Designing a minibinder against a YokE-like PH domain protein from Rothia

The site on this YokE-like PH domain-containing protein from Rothia posed a problem of mixed chemistry. Its strands and loops presented backbone groups that need hydrogen-bond partners, aromatic rings that favor burial, and charged side chains that prefer water. A binder had to cover the greasy parts without stranding the polar ones.

The target sequence, which may be one domain of the protein: MTPEEFQNHLLEQNIHQKLNKSPQYAARKLTQLLLEDRPLTIERTEVAYTLCEGDAIGAMMFGPQKVCLYLLRRDLVFCLMDYREIVSTQIKTTFWSRHRYLEVMLSDGRTLQIPSLYMQGTIEPVQYELNRRVMGAKAFRKVPAFF

The starting 94-residue minibinder: MEEEFTEEEIEFARRIYEAVKKVDLKKTRRFEIGDFIIHLLDDGDDPDDPLVFINIYSKKSKRFAGSLLLHPVSEFPYFLRENAKQLRGILRQR

Predicted structure:
Amino acid sequence: MTPEEFQNHLLEQNIHQKLNKSPQYAARKLTQLLLEDRPLTIERTEVAYTLCEGDAIGAMMFGPQKVCLYLLRRDLVFCLMDYREIVSTQIKTTFWSRHRYLEVMLSDGRTLQIPSLYMQGTIEPVQYELNRRVMGAKAFRKVPAFF
Amino acid sequence: MEEEFTEEEIEFARRIYEAVKKVDLKKTRRFEIGDFIIHLLDDGDDPDDPLVFINIYSKKSKRFAGSLLLHPVSEFPYFLRENAKQLRGILRQR
């Protein structure tokens, strides 16, 4: 996407998020941060979902081969994952709380866990998009390139 | 059923548990333990049901090594058991 396309895309994906601040401000600020820090990530992004809560600004950004978690508060939480490394995704609730979170399990035993607080209204769409791309990567891997 | 943990797994888990229990999340969300950089996320400012997400990065590679969950009211044995698989995965990423 172009930077303008990316900013507009975030607005379209975030219309239902519960933000303390304007969705327009969040989309603009994130686009500016990524242009400074990760310009190629914007270019390669096909779908993105804003991750926002309080003063935190971020997104889950889906490219053709990889998904990127970018979440900034005081420090950057950054994770780049190839769809071929992802074994499963699950929306979980802990035994002791009503908190939901997205769990992403990798083939080497790593696990990413993202609180639903940052994904209010988008945790299910985010999981669906991720699962769709993971399944697509597995299907391509099993179909040899024969003609 | 009883799980066996190595001394290294227990010590690493205990250091994180104790550090996160002491931290003021309004002041500090990043610190270092051994070969790892620790970044904290929380479930906002909800005092009735606080949950801490612990994202761990290798100092050498700068790569994400894994994440852990901590309820502030949890005792250490529950923290260790809840995060056993993740701890093993993280320690492989040194």

All structures and binding effects here were computed, so however believable they seem, they remain unmeasured predictions. Each round tested one substitution in the parent sequence, meaning the best design up to that point.

Round 1. Gly89→Thr, in the binder's second helix, was predicted to strengthen binding. Glycine had only grazed the target's Asp108 and Gly109, whereas threonine rested against Gly109 and Arg110. Nearby, binder Gln86 gained hydrogen bonds to target Gly109 and Thr111. A small side chain probably filled a gap and settled the helix against the target. Thr89 was carried forward.

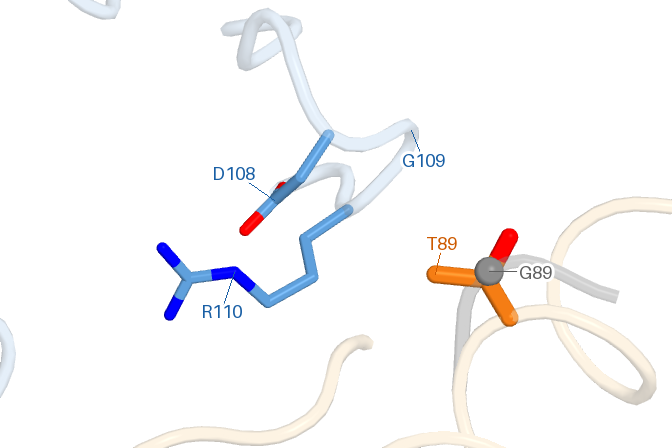
Gly89→Thr beside target Asp108, Gly109 and Arg110, with the old side chain in gray, the new one in orange and target residues in blue. Dashes in these pictures mark polar contacts in a single prediction; a bond that most other predictions lack is treated as absent in the text.

Round 2. His71→Glu, in a binder loop, also strengthened predicted binding. Histidine had leaned on the target's Thr94 and Trp96. Glutamate kept that packing, extended it to Phe95, and hydrogen-bonded to the backbone of Phe95, Trp96 and Ser97. A carboxylate is well suited to accepting bonds from a loop's backbone NH groups, which likely explained the gain. Glu71 joined the parent sequence.

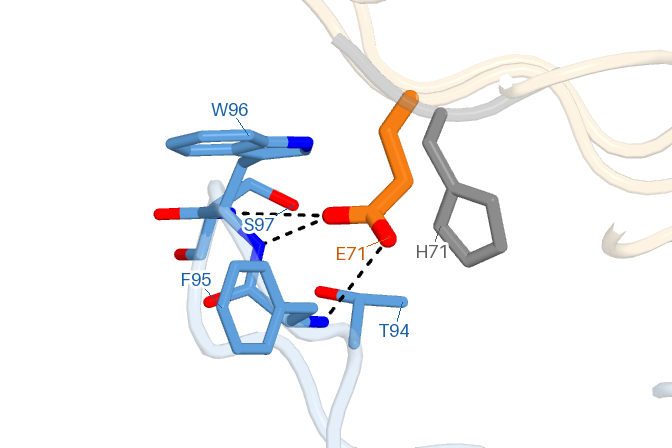
His71→Glu with target Thr94, Phe95, Trp96 and Ser97.

Round 3. Tyr57→Leu, on the binder's third strand, was predicted to weaken binding. Tyrosine had hydrogen-bonded to the backbone of target Phe78, while leucine, shorter and without a hydroxyl, made no lasting contact. The position seemed to need both reach and a polar tip, and tyrosine stayed.

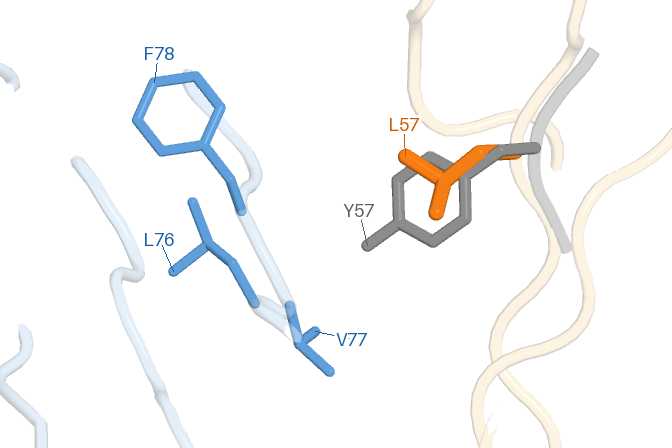
Tyr57→Leu near target Leu76, Val77 and Phe78.

Round 4. With Ala65→Trp, on the fourth strand, predicted binding weakened sharply. Both residues merely brushed the target's Arg110, and elsewhere binder Lys27 lost a backbone hydrogen bond to target Arg74. These contacts did not account for so large a drop. Alanine was kept.

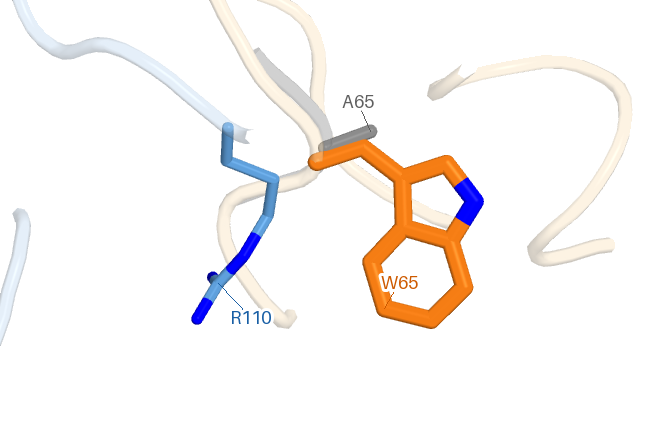
Ala65→Trp near target Arg110.

Round 5. Glu71→Lys was predicted to weaken binding greatly. Lysine still lay against the target's Trp96, but the packing on Thr94 and Phe95 disappeared, as did the hydrogen bonds to that loop's backbone. Lysine's ammonium group donates hydrogen bonds and cannot accept them, so the loss supported the idea that the loop favored an acceptor. Glutamate remained.

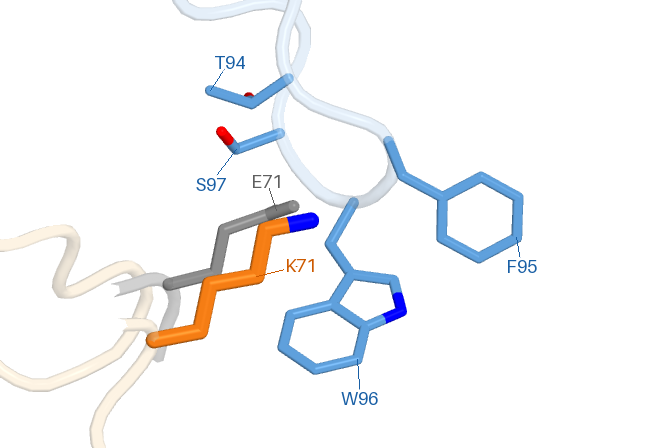
Glu71→Lys with target Thr94, Phe95, Trp96 and Ser97.

Round 6. Gln86→Val, in the second helix, left predicted binding much weaker. Glutamine had hydrogen-bonded to the backbone of target Gly109 and Thr111 and to the Thr111 side chain, while packing against Arg110 and Thr111. Valine scarcely reached Thr111. A short hydrocarbon evidently could not replace an amide that both donates and accepts, and it was discarded.

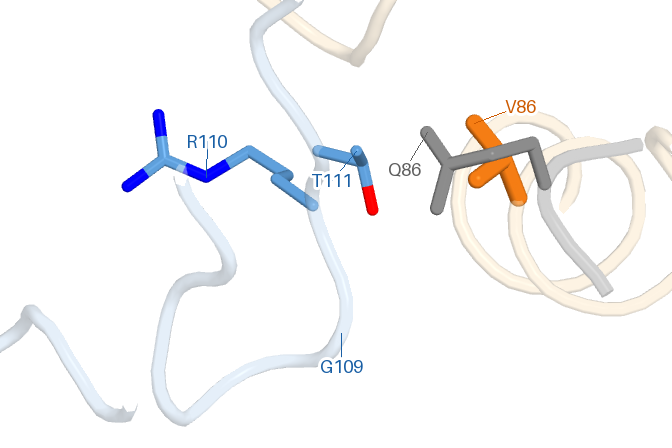
Gln86→Val beside target Gly109, Arg110 and Thr111.

Round 7. Arg92→Ala, farther along that helix, made little difference to predicted binding. Arginine had offered a hydrogen bond to the backbone of target Asp108, and alanine had no stable contact. That bond came and went between models, and perhaps contributed little because a flexible side chain could as easily bond to water. The parent sequence kept arginine.

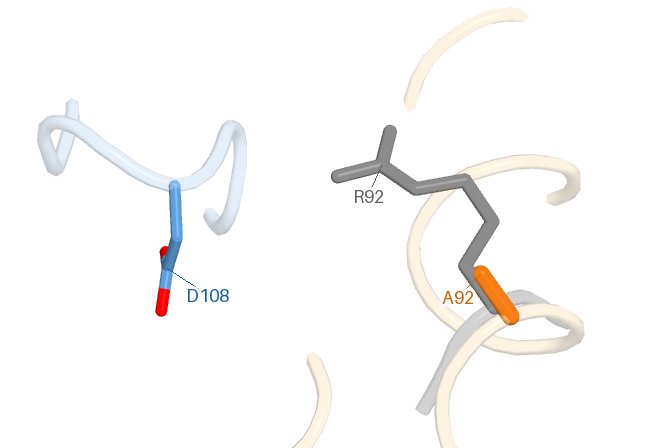
Arg92→Ala near target Asp108.

Round 8. Leu69→Arg, on the fourth strand, was predicted to weaken binding. Arginine packed against the target's Tyr101, as leucine had, and added hydrogen bonds to Tyr101 and Gln113, although binder Glu71 lost its packing on target Phe95. The cost of confining a long, charged side chain may have outweighed the new bonds. Arginine was not adopted.

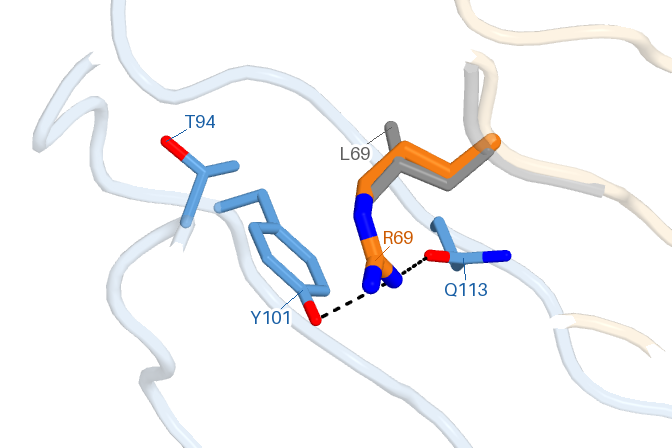
Leu69→Arg among target Thr94, Tyr101 and Gln113.

Round 9. Ser67→Tyr, on the same strand, weakened predicted binding severely. Serine had paired backbone to backbone with the target's Thr111, and its hydroxyl had bonded to the Thr111 backbone and to Gln113. The tyrosine variant could not be placed on the target with confidence, so its contacts were unknown. A large ring plausibly had no room where the strands met, and serine was retained.

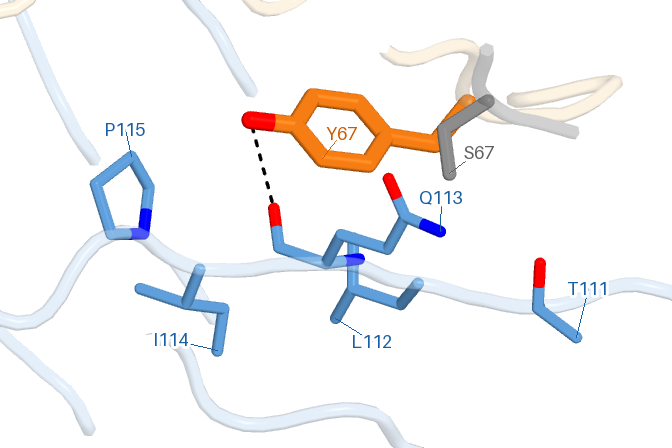
Ser67→Tyr by the target strand from Thr111 to Pro115.

Round 10. Phe53→Leu, on the third strand, was predicted to weaken binding substantially. Phenylalanine had spanned the target's Tyr101, Gln113 and Pro115, but leucine covered only Gln113 and Pro115. Flat aromatic faces pack well against tyrosine and proline rings, so hydrophobicity alone was apparently not enough. Phenylalanine held its place.

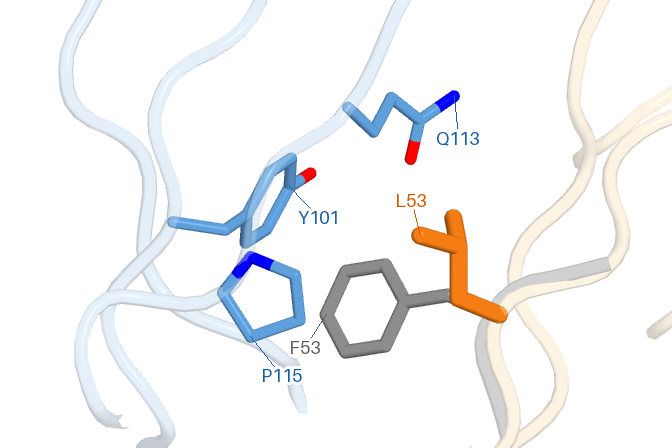
Phe53→Leu against target Tyr101, Gln113 and Pro115.

Round 11. After Thr89→Tyr, predicted binding was far weaker. Threonine had fitted against both Gly109 and Arg110 of the target, while the larger tyrosine met only Gly109. Together with the glycine comparison, this suggested a shallow space that rewarded a small side chain and could not accommodate a ring. Threonine stayed.

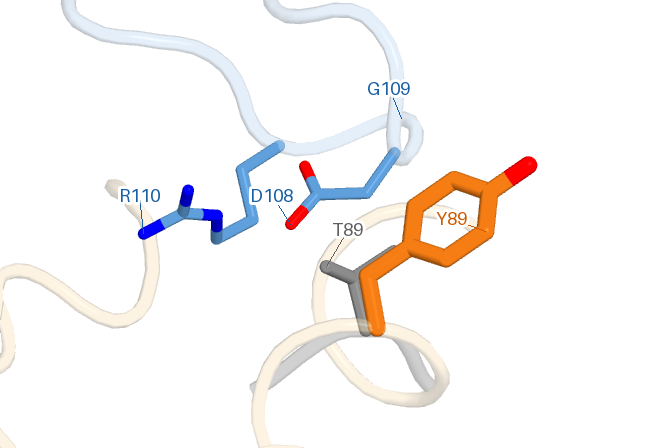
Thr89→Tyr beside target Asp108, Gly109 and Arg110.

Round 12. Leu69→His was predicted to strengthen binding. Histidine preserved leucine's packing on the target's Tyr101, added packing on Thr94 and hydrogen-bonded to Gln113. Binder Ser67 rearranged too, trading its earlier side-chain bonds for one to the backbone of target Gln113. Arginine at position 69 had also bonded to Gln113, so histidine's advantage more likely came from supplying that bond with a compact, largely neutral ring that also reached Thr94. His69 entered the parent sequence.

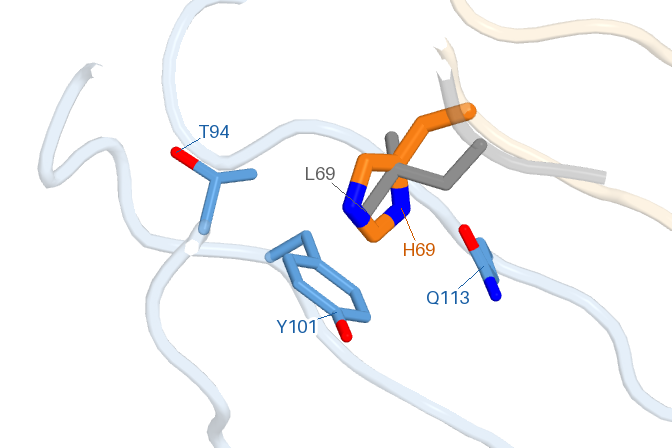
Leu69→His among target Thr94, Tyr101 and Gln113.

Round 13. Phe53→Leu, now with His69 present, was again predicted to weaken binding greatly. Leucine kept the target's Gln113 and Pro115 and picked up Ile114, but once more lost Tyr101. Binder His69 also slipped off target Thr94. The same loss in both backgrounds strengthened the case for an aromatic ring reaching Tyr101, and phenylalanine was kept.

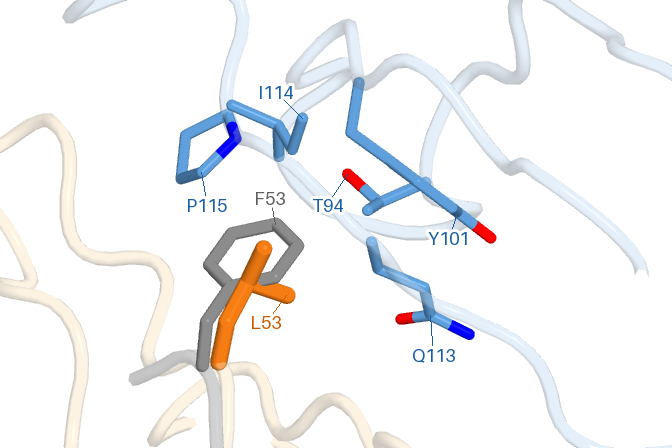
Phe53→Leu with target Thr94, Tyr101, Gln113, Ile114 and Pro115.

Round 14. Leu68→Tyr, on the fourth strand, weakened predicted binding. Neither side chain did more than skim the target's Gln113, yet binder Gln86 lost hydrogen bonds to the target's Gly109 backbone and Thr111 side chain. The effect may have been indirect, with the larger ring nudging the binder's own helix. Leucine remained.

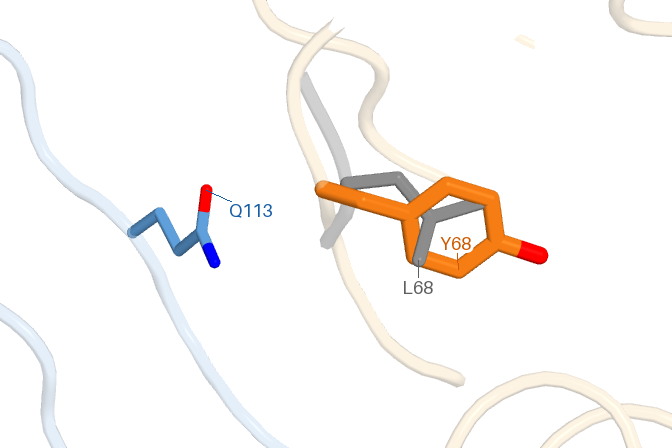
Leu68→Tyr near target Gln113.

Round 15. Leu41→Phe, on the second strand, was predicted to weaken binding by a wide margin. Leucine had nestled among the target's Leu71, Val77, Pro115 and Tyr118. Phenylalanine lost Pro115, and binder His39 lost its hydrogen bond to the backbone of target Leu76. The rigid ring probably fitted this hydrophobic patch poorly and displaced its neighbors, and it was rejected.

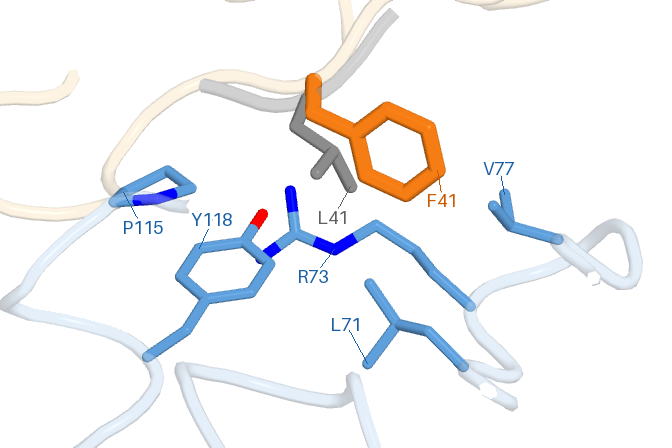
Leu41→Phe with target Leu71, Arg73, Val77, Pro115 and Tyr118.

Round 16. Arg29→Ser, in a binder loop, left predicted binding about the same. Arginine had packed against the target's Arg73 and Arg74 despite their shared positive charge. Serine removed that repulsion, still touched Arg74 and hydrogen-bonded to Asp75, but binder Lys26 lost its backbone bond to target Arg74. Gains and losses may have canceled, and the parent sequence was unchanged.

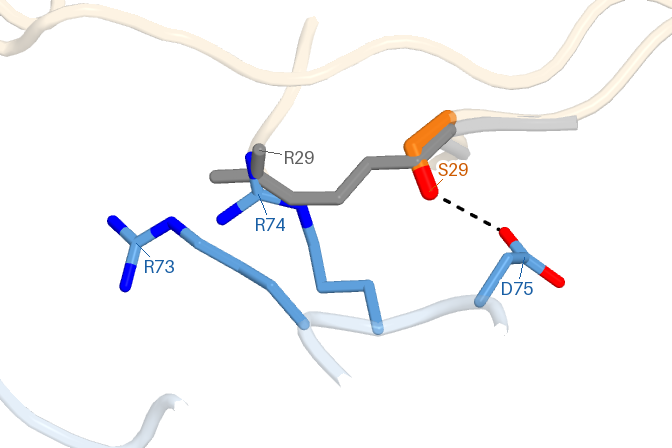
Arg29→Ser beside target Arg73, Arg74 and Asp75.

Round 17. Arg29→Lys had no clear effect on predicted binding either. Lysine gave up arginine's packing and made only glancing contact with the target's Arg74 and Asp75. Binder Asp42 gained a salt bridge to target Arg74, while binder Lys26 again lost its bond there. With arginine, serine and lysine faring alike, the position appeared tolerant, and arginine stayed.

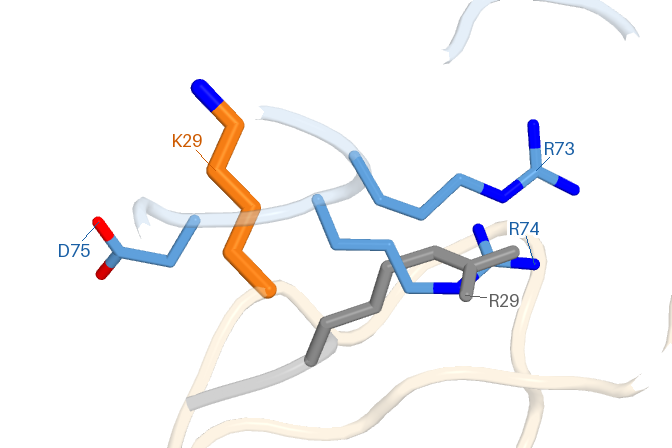
Arg29→Lys beside target Arg73, Arg74 and Asp75.

The best design overall carried Leu69→His/His71→Glu/Gly89→Thr. It was predicted to bind far more strongly than the starting design, and its interface was modelled with confidence.

The final sequence: MEEEFTEEEIEFARRIYEAVKKVDLKKTRRFEIGDFIIHLLDDGDDPDDPLVFINIYSKKSKRFAGSLHLEPVSEFPYFLRENAKQLRTILRQR

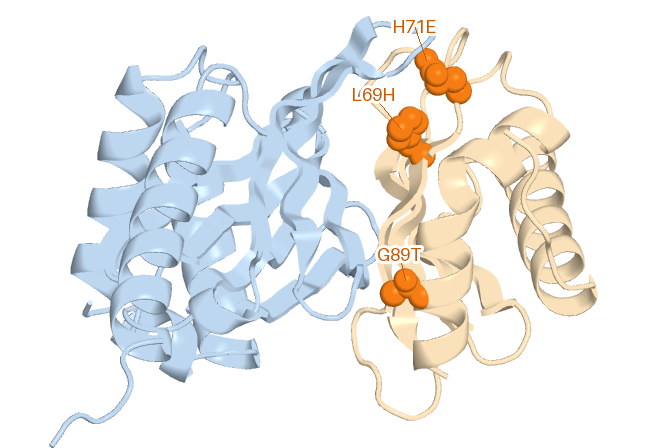
The whole final complex, with the target in pale blue, the binder in pale orange and the side chains that differ from the start as orange spheres.

For the hydrophobic part of this site, the predictions favored closely matched shapes: binder Leu41 among the target's Leu71, Val77, Pro115 and Tyr118, and the ring of binder Phe53 across target Tyr101, Gln113 and Pro115. They also favored polar side chains that reached the target's backbone: the Glu71 carboxylate at the Phe95–Ser97 loop, the Gln86 amide at Gly109 and Thr111, and the Tyr57 hydroxyl at Phe78. In tighter spaces they preferred compact binder residues, with Ser67 at the strand pairing, His69 beside target Tyr101 and Gln113, and Thr89 against target Gly109 and Arg110.

The predictions disfavored large aromatic rings at binder positions 41, 65, 67, 68 and 89, long positive side chains at 69 and 71, and smaller aliphatic replacements at 53, 57 and 86. Positions 29 and 92 tolerated the substitutions tried, but offered no predicted gain.